Student: How can a nanobody grip a site where greasy side chains are mixed with charges and exposed backbone? The target is a phage transcriptional protein.

Its sequence: MTAQPTQINLLNHHAAKRLRQLREQMALSRPKFADLLGIPPTTIKNYELGYREIGGGLFLLIANHPDLKQHIDWLLTGQAPSQIAEA

The starting nanobody: QVQLVESGGALVQPGGSLRLSCAASGFTSVDYIMRWYRQAPGKEREWVAGINTRLGSTSYEDSVEGRFTISRDDARNTVYLQMNSLKPEDTAVYYCTKRDARPPPGSGLDYWGQGTQVTVSS

Predicted starting complex, target first:
């Protein structure tokens, strides 16, 4: 099925929720998360709240960040690494 | 077996202070993330504050910044939330959660406490 504008909007909506989950699960405020990535905090806010579609530049920054790159597949697809829970 | 126990919740007057504790047992990771959440009746649970030891940072939601301070005592495996200038809107059950900082958010285990009630009322 070819992606349509409404499907892209739905995919972005879910990715925006996962972006917020990532930031909060890392215990980072928007300013500190933005500083980690070298972008304005307002950009993070606009992505998380859906005011702006997430730009590919954010995904590139995360994919190339040593502390964040392990999260890129989950951020893009919602699929966690296949793994039994371990303490 | 990992267990988290919150304590320190009480009834206080507006402007008062409380210190919450989150004591962990069975958790041994040196790189951890600990977060405080709160949930008032009929409302969604909201993130309040957290510490990320891998990144060396503490962070706060805007509504509590300047009033709440998170700190830790690793020898007692305990994290604290000092809450000053309390307001009625801070009334909620406060939960701590802790996880190893290494696994991505979609994997690994988040451990949760049972919660401690904070009530700010005259």
């Amino acid at each position: 099925m070819t992606a349509q504008p409404t499907q892209i909007n739905l995919l972005n909506h879910h990715a925006a929720k996962r972006l917020r989950q990532l930031r909060e699960q890392m215990a980072l405020s928007r300013p500190k998360f933005a500083d980690l990535l070298g972008i304005p905090p307002t950009t993070i806010k606009n992505y998380e709240l859906g005011y702006r579609e997430i730009g590919g530049g954010l995904f590139l920054l995360i994919a190339n960040h040593p502390d964040l790159k392990q999260h890129i597949d989950w951020l893009l697809t919602g699929q966690a690494p296949s793994q039994i829970a371990e303490a | 077996q990992v267990q988290l126990v919150e304590s320190g919740g009480a009834l206080v007057q507006p402007g008062g202070s409380l210190r919450l504790s989150c004591a962990a047992s069975g958790f041994t990771s040196v790189d951890y993330i600990m977060r405080w959440y709160r949930q008032a009746p009929g409302k969604e649970r909201e993130w309040v504050a957290g510490i990320n030891t891998r990144l060396g940072s503490t962070s706060y939601e805007d509504s509590v910044e300047g009033r709440f301070t998170i700190s830790r005592d690793d020898a007692r495996n305990t994290v604290y939330l000092q809450m000053n200038s309390l307001k009625p809107e801070d009334t909620a059950v406060y939960y701590c959660t802790k996880r190893d900082a290494r696994p991505p958010p979609g994997s690994g285990l988040d451990y949760w406490g049972q919660g401690t009630q904070v009530t700010v009322s005259s």

Tutor: It has to cover nonpolar surface while leaving polar groups with partners. Every structure and effect on binding here is computed, not measured at the bench. Numbering runs sequentially along each chain, with no antibody scheme. Mutations are always in the binder and are made on the template, the best design so far.

Student: V30 in CDR1 has no lasting contact with the target. Should V30R go into affinity maturation?

Tutor: It is optional; predicted binding seems unaffected, so the template stays. The arginine finds no steady partner either.

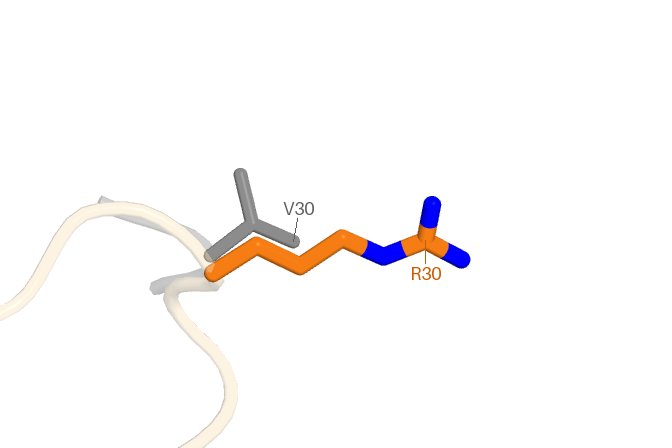
V30R, with the old side chain gray and the new one orange; target residues, otherwise blue, are too distant to appear. Only one of the repeated predictions is pictured each time, with dashes for its possible hydrogen bonds; a bond that most other predictions lack is treated as absent in the text.

Student: L109 in CDR3 also lacks a steady contact. Claim: L109I is a better predicted binder than the template. Do you agree?

Tutor: I disagree; it is about equal and is not kept. Moving the side chain's branch creates no lasting contact.

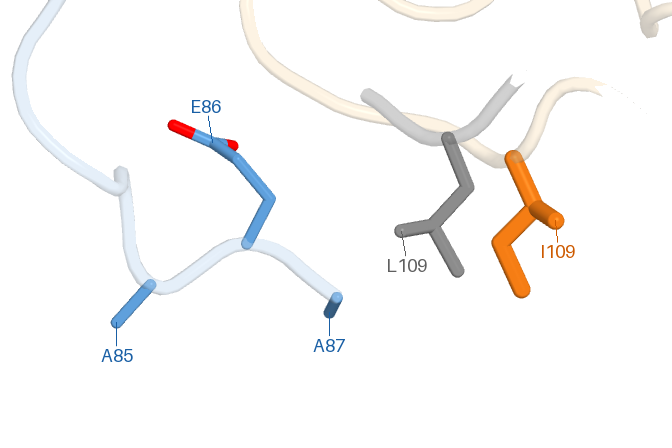
L109I with target A85, E86 and A87.

Student: S59 in CDR2 hydrogen-bonds to the backbone of target A27 and S29, and rests against L28 and S29. What does S59F do?

Tutor: It impairs predicted binding, so serine stays. The mutant cannot be placed reliably on the target. Phenylalanine has no hydroxyl for those bonds and is probably too bulky to sit so close to the loop.

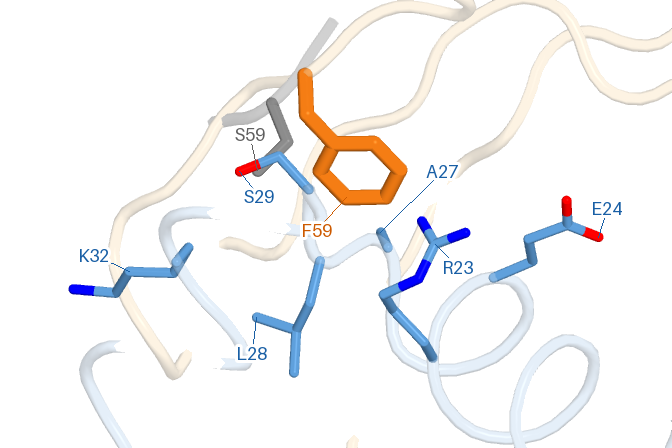
S59F with target A27, L28, S29 and their neighbors.

Student: T58 in CDR2 hydrogen-bonds through its backbone to target K32, and P103 in CDR3 grazes target H71. True or false: T58I with P103A weakens modelled binding.

Tutor: False; predicted binding strengthens, and both enter the template. Both contacts persist, while binder P105 leaves target L22. That does not explain the gain, and neither mutation can be credited alone.

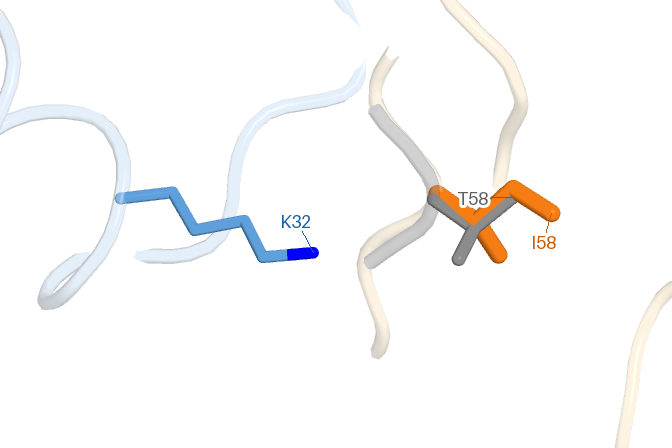
T58I with target K32.

Student: In CDR2, R54 forms a salt bridge with target D67, and L55 lies against target L28 and D67. Should R54S with L55V go forward?

Tutor: No; the pair is predicted to undermine binding. S54 only brushes D67, and V55 touches target L36 and D67 but not L28. Losing the charge pair is a plausible cost, though the shorter hydrophobic side chain may also matter.

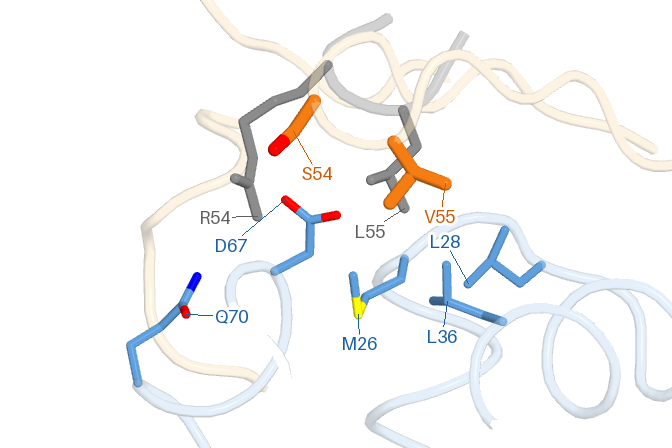
R54S and L55V with target L28, L36 and D67.

Student: M34 in CDR1 scarcely reaches target A27. Would you agree that M34F should bind better in the model?

Tutor: No, it is about equal, and methionine stays. Phenylalanine is just as marginal at A27, and binder P105 regains target L22 without evident benefit.

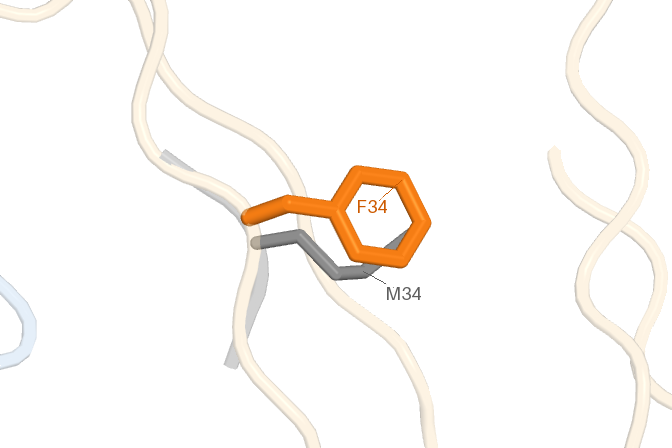
M34F, with no target residue near enough to draw.

Student: R35 in CDR1 leans on target Q25 and A27. Explain what R35L does.

Tutor: It enhances predicted binding and joins the template. Leucine keeps both contacts. Binder S57 and R99 gain hydrogen bonds to the backbone of target A27 and Q25, respectively, while framework W47 loses its packing on target A27 through S29. Arginine had no salt bridge to the target, so leucine may offer similar packing without the cost of burying a charge.

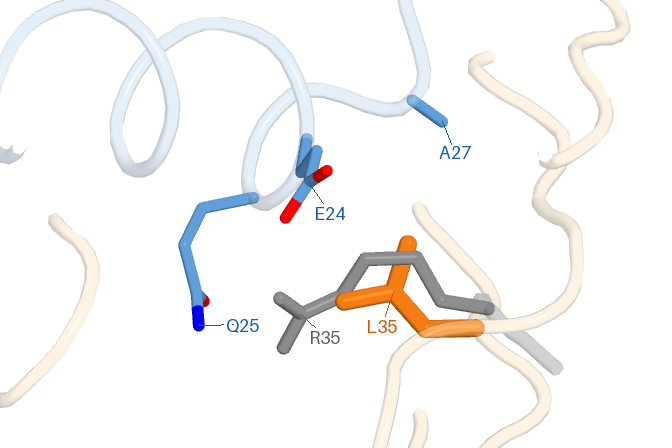
R35L with target E24, Q25 and A27.

Student: P105 in CDR3 sits against target Q25 and H71. True or false: P105V makes a weaker predicted binder.

Tutor: False; it is predicted to be stronger and becomes the template. Valine adds packing on target W74 and a backbone hydrogen bond to H71. Binder P104 and L109 also reach target Q70 and Q83, respectively. Unlike proline, valine has a backbone NH to donate, which may explain the new bond and the gain.

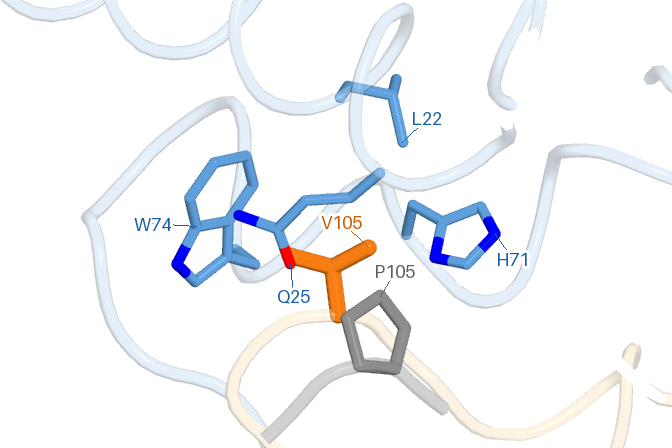
P105V with target L22, Q25, H71 and W74.

Student: S57 in CDR2 now hydrogen-bonds to the backbone of target A27. Should S57V go into maturation?

Tutor: Yes; it seems to boost computed binding and is kept. Valine gives up that bond and only skims target A27, L28 and K32. Binder W47 regains A27 and S59 bonds to the backbone of target S29, while binder R102 loses a backbone bond to target Q70 and L109 leaves Q83. Perhaps the nanobody settles better against the loop around A27.

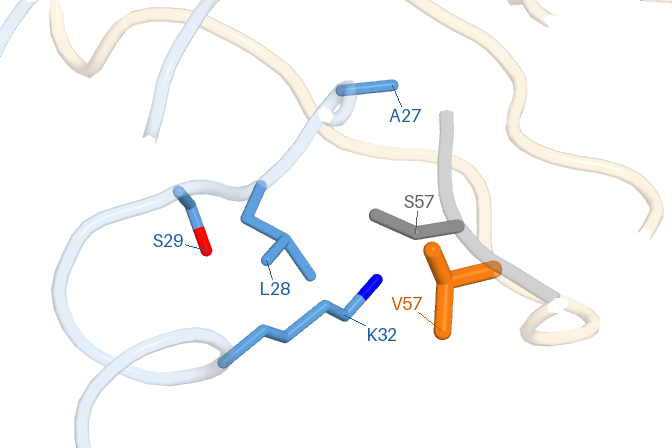
S57V with target A27, L28, S29 and K32.

Student: Binder L55 still contacts target L28 and D67. Claim: L55F improves predicted binding.

Tutor: I disagree; it is predicted to bind far worse and is dropped. The ring keeps both partners and adds target M26, so contacts alone do not explain the loss. A large, flat side chain may fit this space poorly.

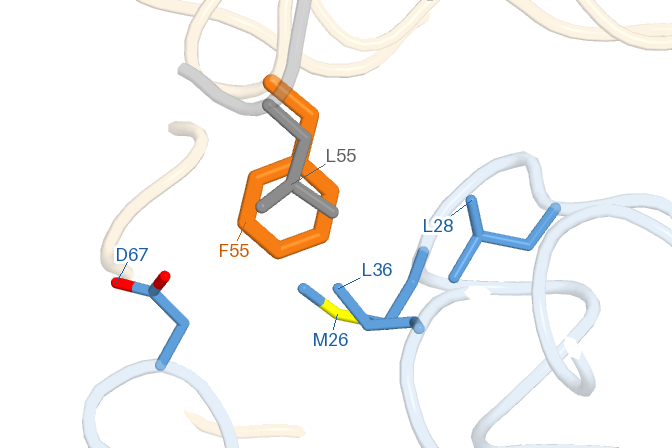
L55F with target M26, L28, L36 and D67.

Student: And what does L55Y do at that same spot beside L28 and D67?

Tutor: It severely impairs predicted binding, so leucine remains. Tyrosine touches target K32, L36 and D67 and hydrogen-bonds to D67, but leaves L28. Binder W47 loses target A27, while R102 recovers its bond to target Q70. Both aromatics fare badly, suggesting a shape problem that extra hydrogen bonds cannot offset.

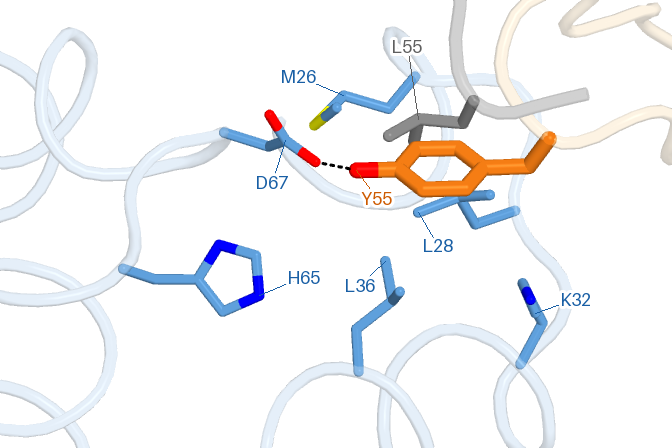
L55Y with target L28, K32, L36 and D67.

Student: I33 in CDR1 rests on target M26. True or false: I33L weakens modelled binding.

Tutor: True, and isoleucine stays. Leucine still meets M26, so no lost partner explains it. Isoleucine's branch near the backbone may suit the local geometry better.

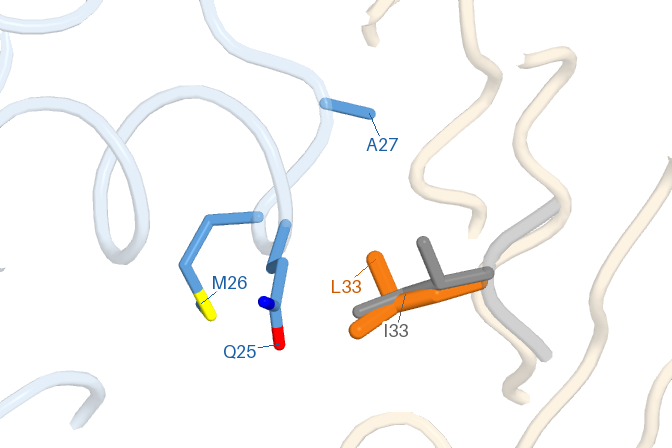
I33L with target Q25, M26 and A27.

Student: R102 in CDR3 just brushes target Q70. Should R102I go forward?

Tutor: It is optional; computed binding seems unaffected, and the template stands. Isoleucine touches Q70 just as lightly, so the charge probably contributes little.

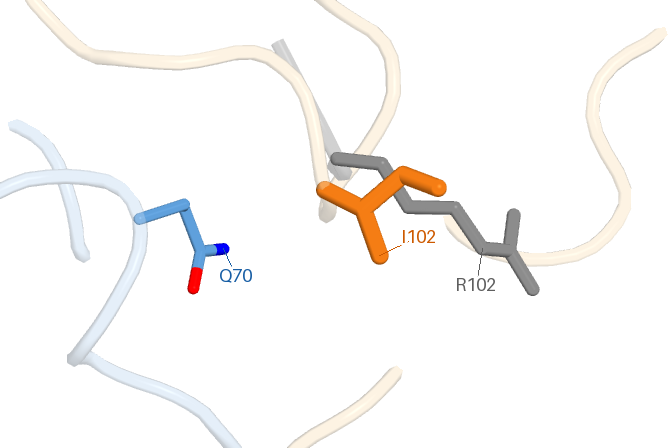
R102I with target Q70.

Student: Binder V105 now nestles among target L22, Q25, H71 and W74, with its backbone bond to H71. Claim: V105I is the better predicted binder.

Tutor: I disagree; it is about equal, so valine stays. Isoleucine preserves all those contacts. The extra carbon apparently fits but adds little.

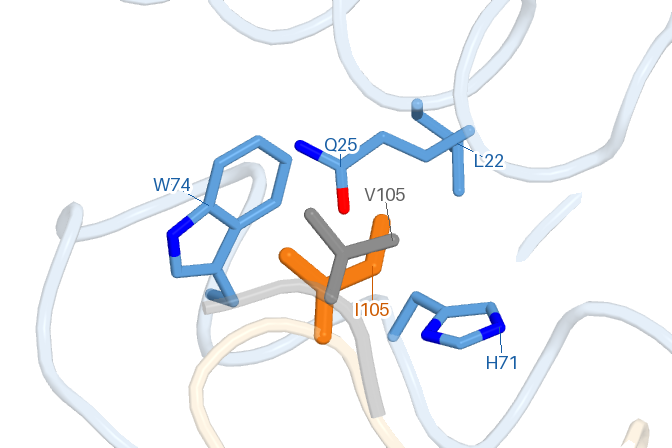
V105I with target L22, Q25, H71 and W74.

Student: In CDR3, R102 grazes target Q70 and D110 grazes target Q25. What does R102F with D110E do?

Tutor: It leaves predicted binding essentially unchanged, and neither is kept. F102 still only skims Q70, and E110 has no steady partner. Both positions seem peripheral.

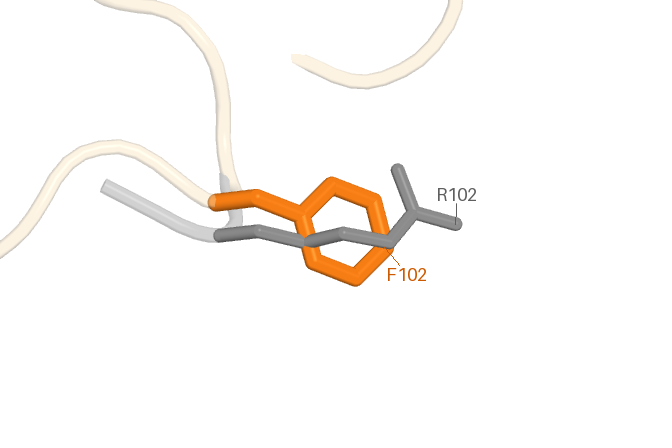
R102F, with no target residue close enough to show.

Student: Binder V57 lightly touches target A27, L28 and K32, while V105 holds target L22, Q25, H71 and W74. True or false: V57I with V105L weakens predicted binding.

Tutor: False; it barely shifts, and both valines stay. I57 settles on L28, and L105 keeps valine's contacts, including the backbone bond. Binder Y37 gains a hydrogen bond to target Q25 as R99 loses its own, so the changes may balance.

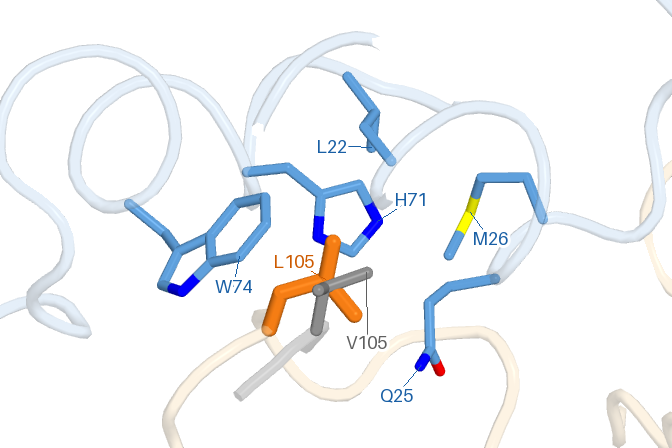
V105L with target L22, Q25, M26, H71 and W74.

Student: A103 in CDR3 hardly touches target H71. Should A103T go into maturation?

Tutor: It is optional; modelled binding seems unaffected, and alanine remains. Threonine makes the same faint contact, with no hydrogen bond to the target.

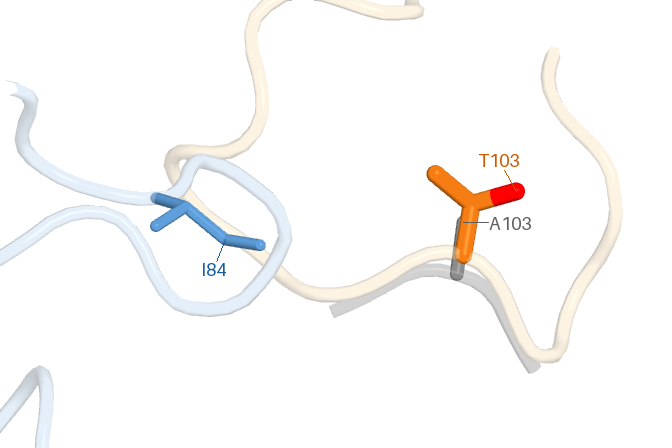
A103T with target I84.

Student: I51 in CDR2 makes only glancing contact with target A27. Claim: I51T is predicted to bind better.

Tutor: I disagree; it is about equal and is not adopted. Threonine also just grazes A27, probably too lightly for polarity to matter.

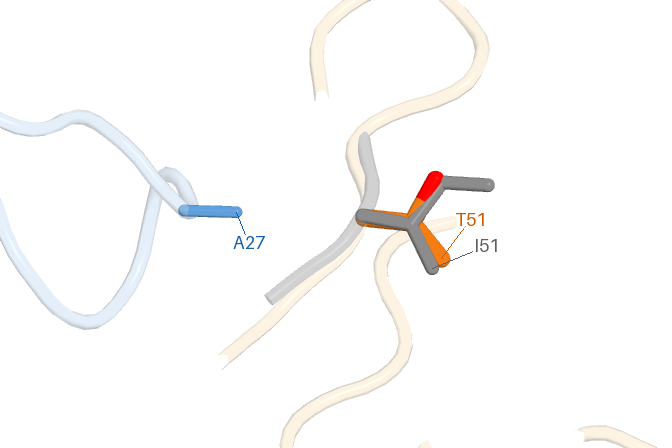
I51T with target A27.

Student: Binder I33 lies on target M26, and R102 skims target Q70. Explain what I33Y with R102A does.

Tutor: It greatly impairs predicted binding, so the template stands. Y33 meets target Q25 and M26, and A102 has no lasting contact. Binder N52 and L55 gain packing on target M26 and L36, respectively, but the R54 salt bridge and the R99 hydrogen bond vanish. Since other changes at 102 are tolerated, I suspect the bulky tyrosine shifts the interface, though this pair cannot isolate it.

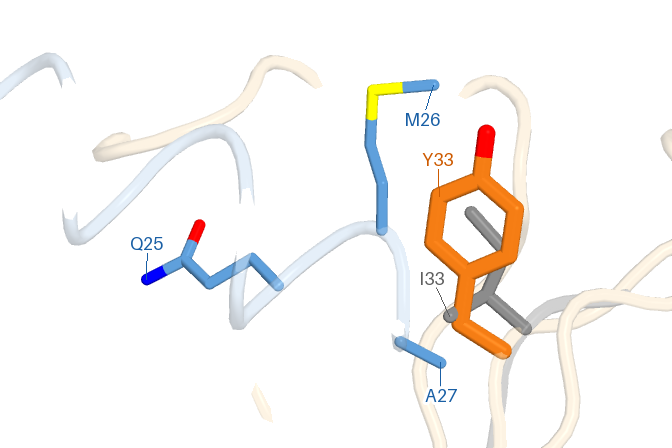
I33Y with target Q25, M26 and A27.

Student: Which design comes out best overall?

Tutor: The one carrying R35L, S57V, T58I, P103A and P105V. It is predicted to bind far better than the start, with a confidently modelled interface.

Its sequence: QVQLVESGGALVQPGGSLRLSCAASGFTSVDYIMLWYRQAPGKEREWVAGINTRLGVISYEDSVEGRFTISRDDARNTVYLQMNSLKPEDTAVYYCTKRDARAPVGSGLDYWGQGTQVTVSS

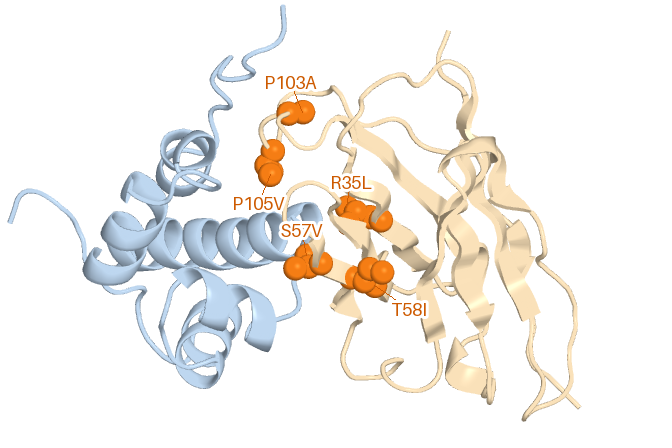
The final complex, with the target pale blue, the binder pale orange and side chains that differ from the start as orange spheres.

Student: So what does this target want from a binder?

Tutor: The predictions favor hydrogen bonds to the target's backbone between Q25 and S29, supplied by binder N52, S59 and R99, with nonpolar packing around them from I33, L35, W47 and L55. Binder R54 pairs its positive charge with target D67, and the backbone of I58 bonds to target K32. Valine is favored over serine at binder position 57. At 105, valine or a similar aliphatic residue fits against target L22, Q25, H71 and W74 and offers the backbone NH that proline lacks.

The predictions argue against aromatics at binder position 55, phenylalanine at 59, replacing I33, and combinations that lose the salt bridge. The changes tried at outlying positions such as 30, 51 and 102 make little difference. At this site, a side chain's fit seems to matter more than how many neighbors it touches.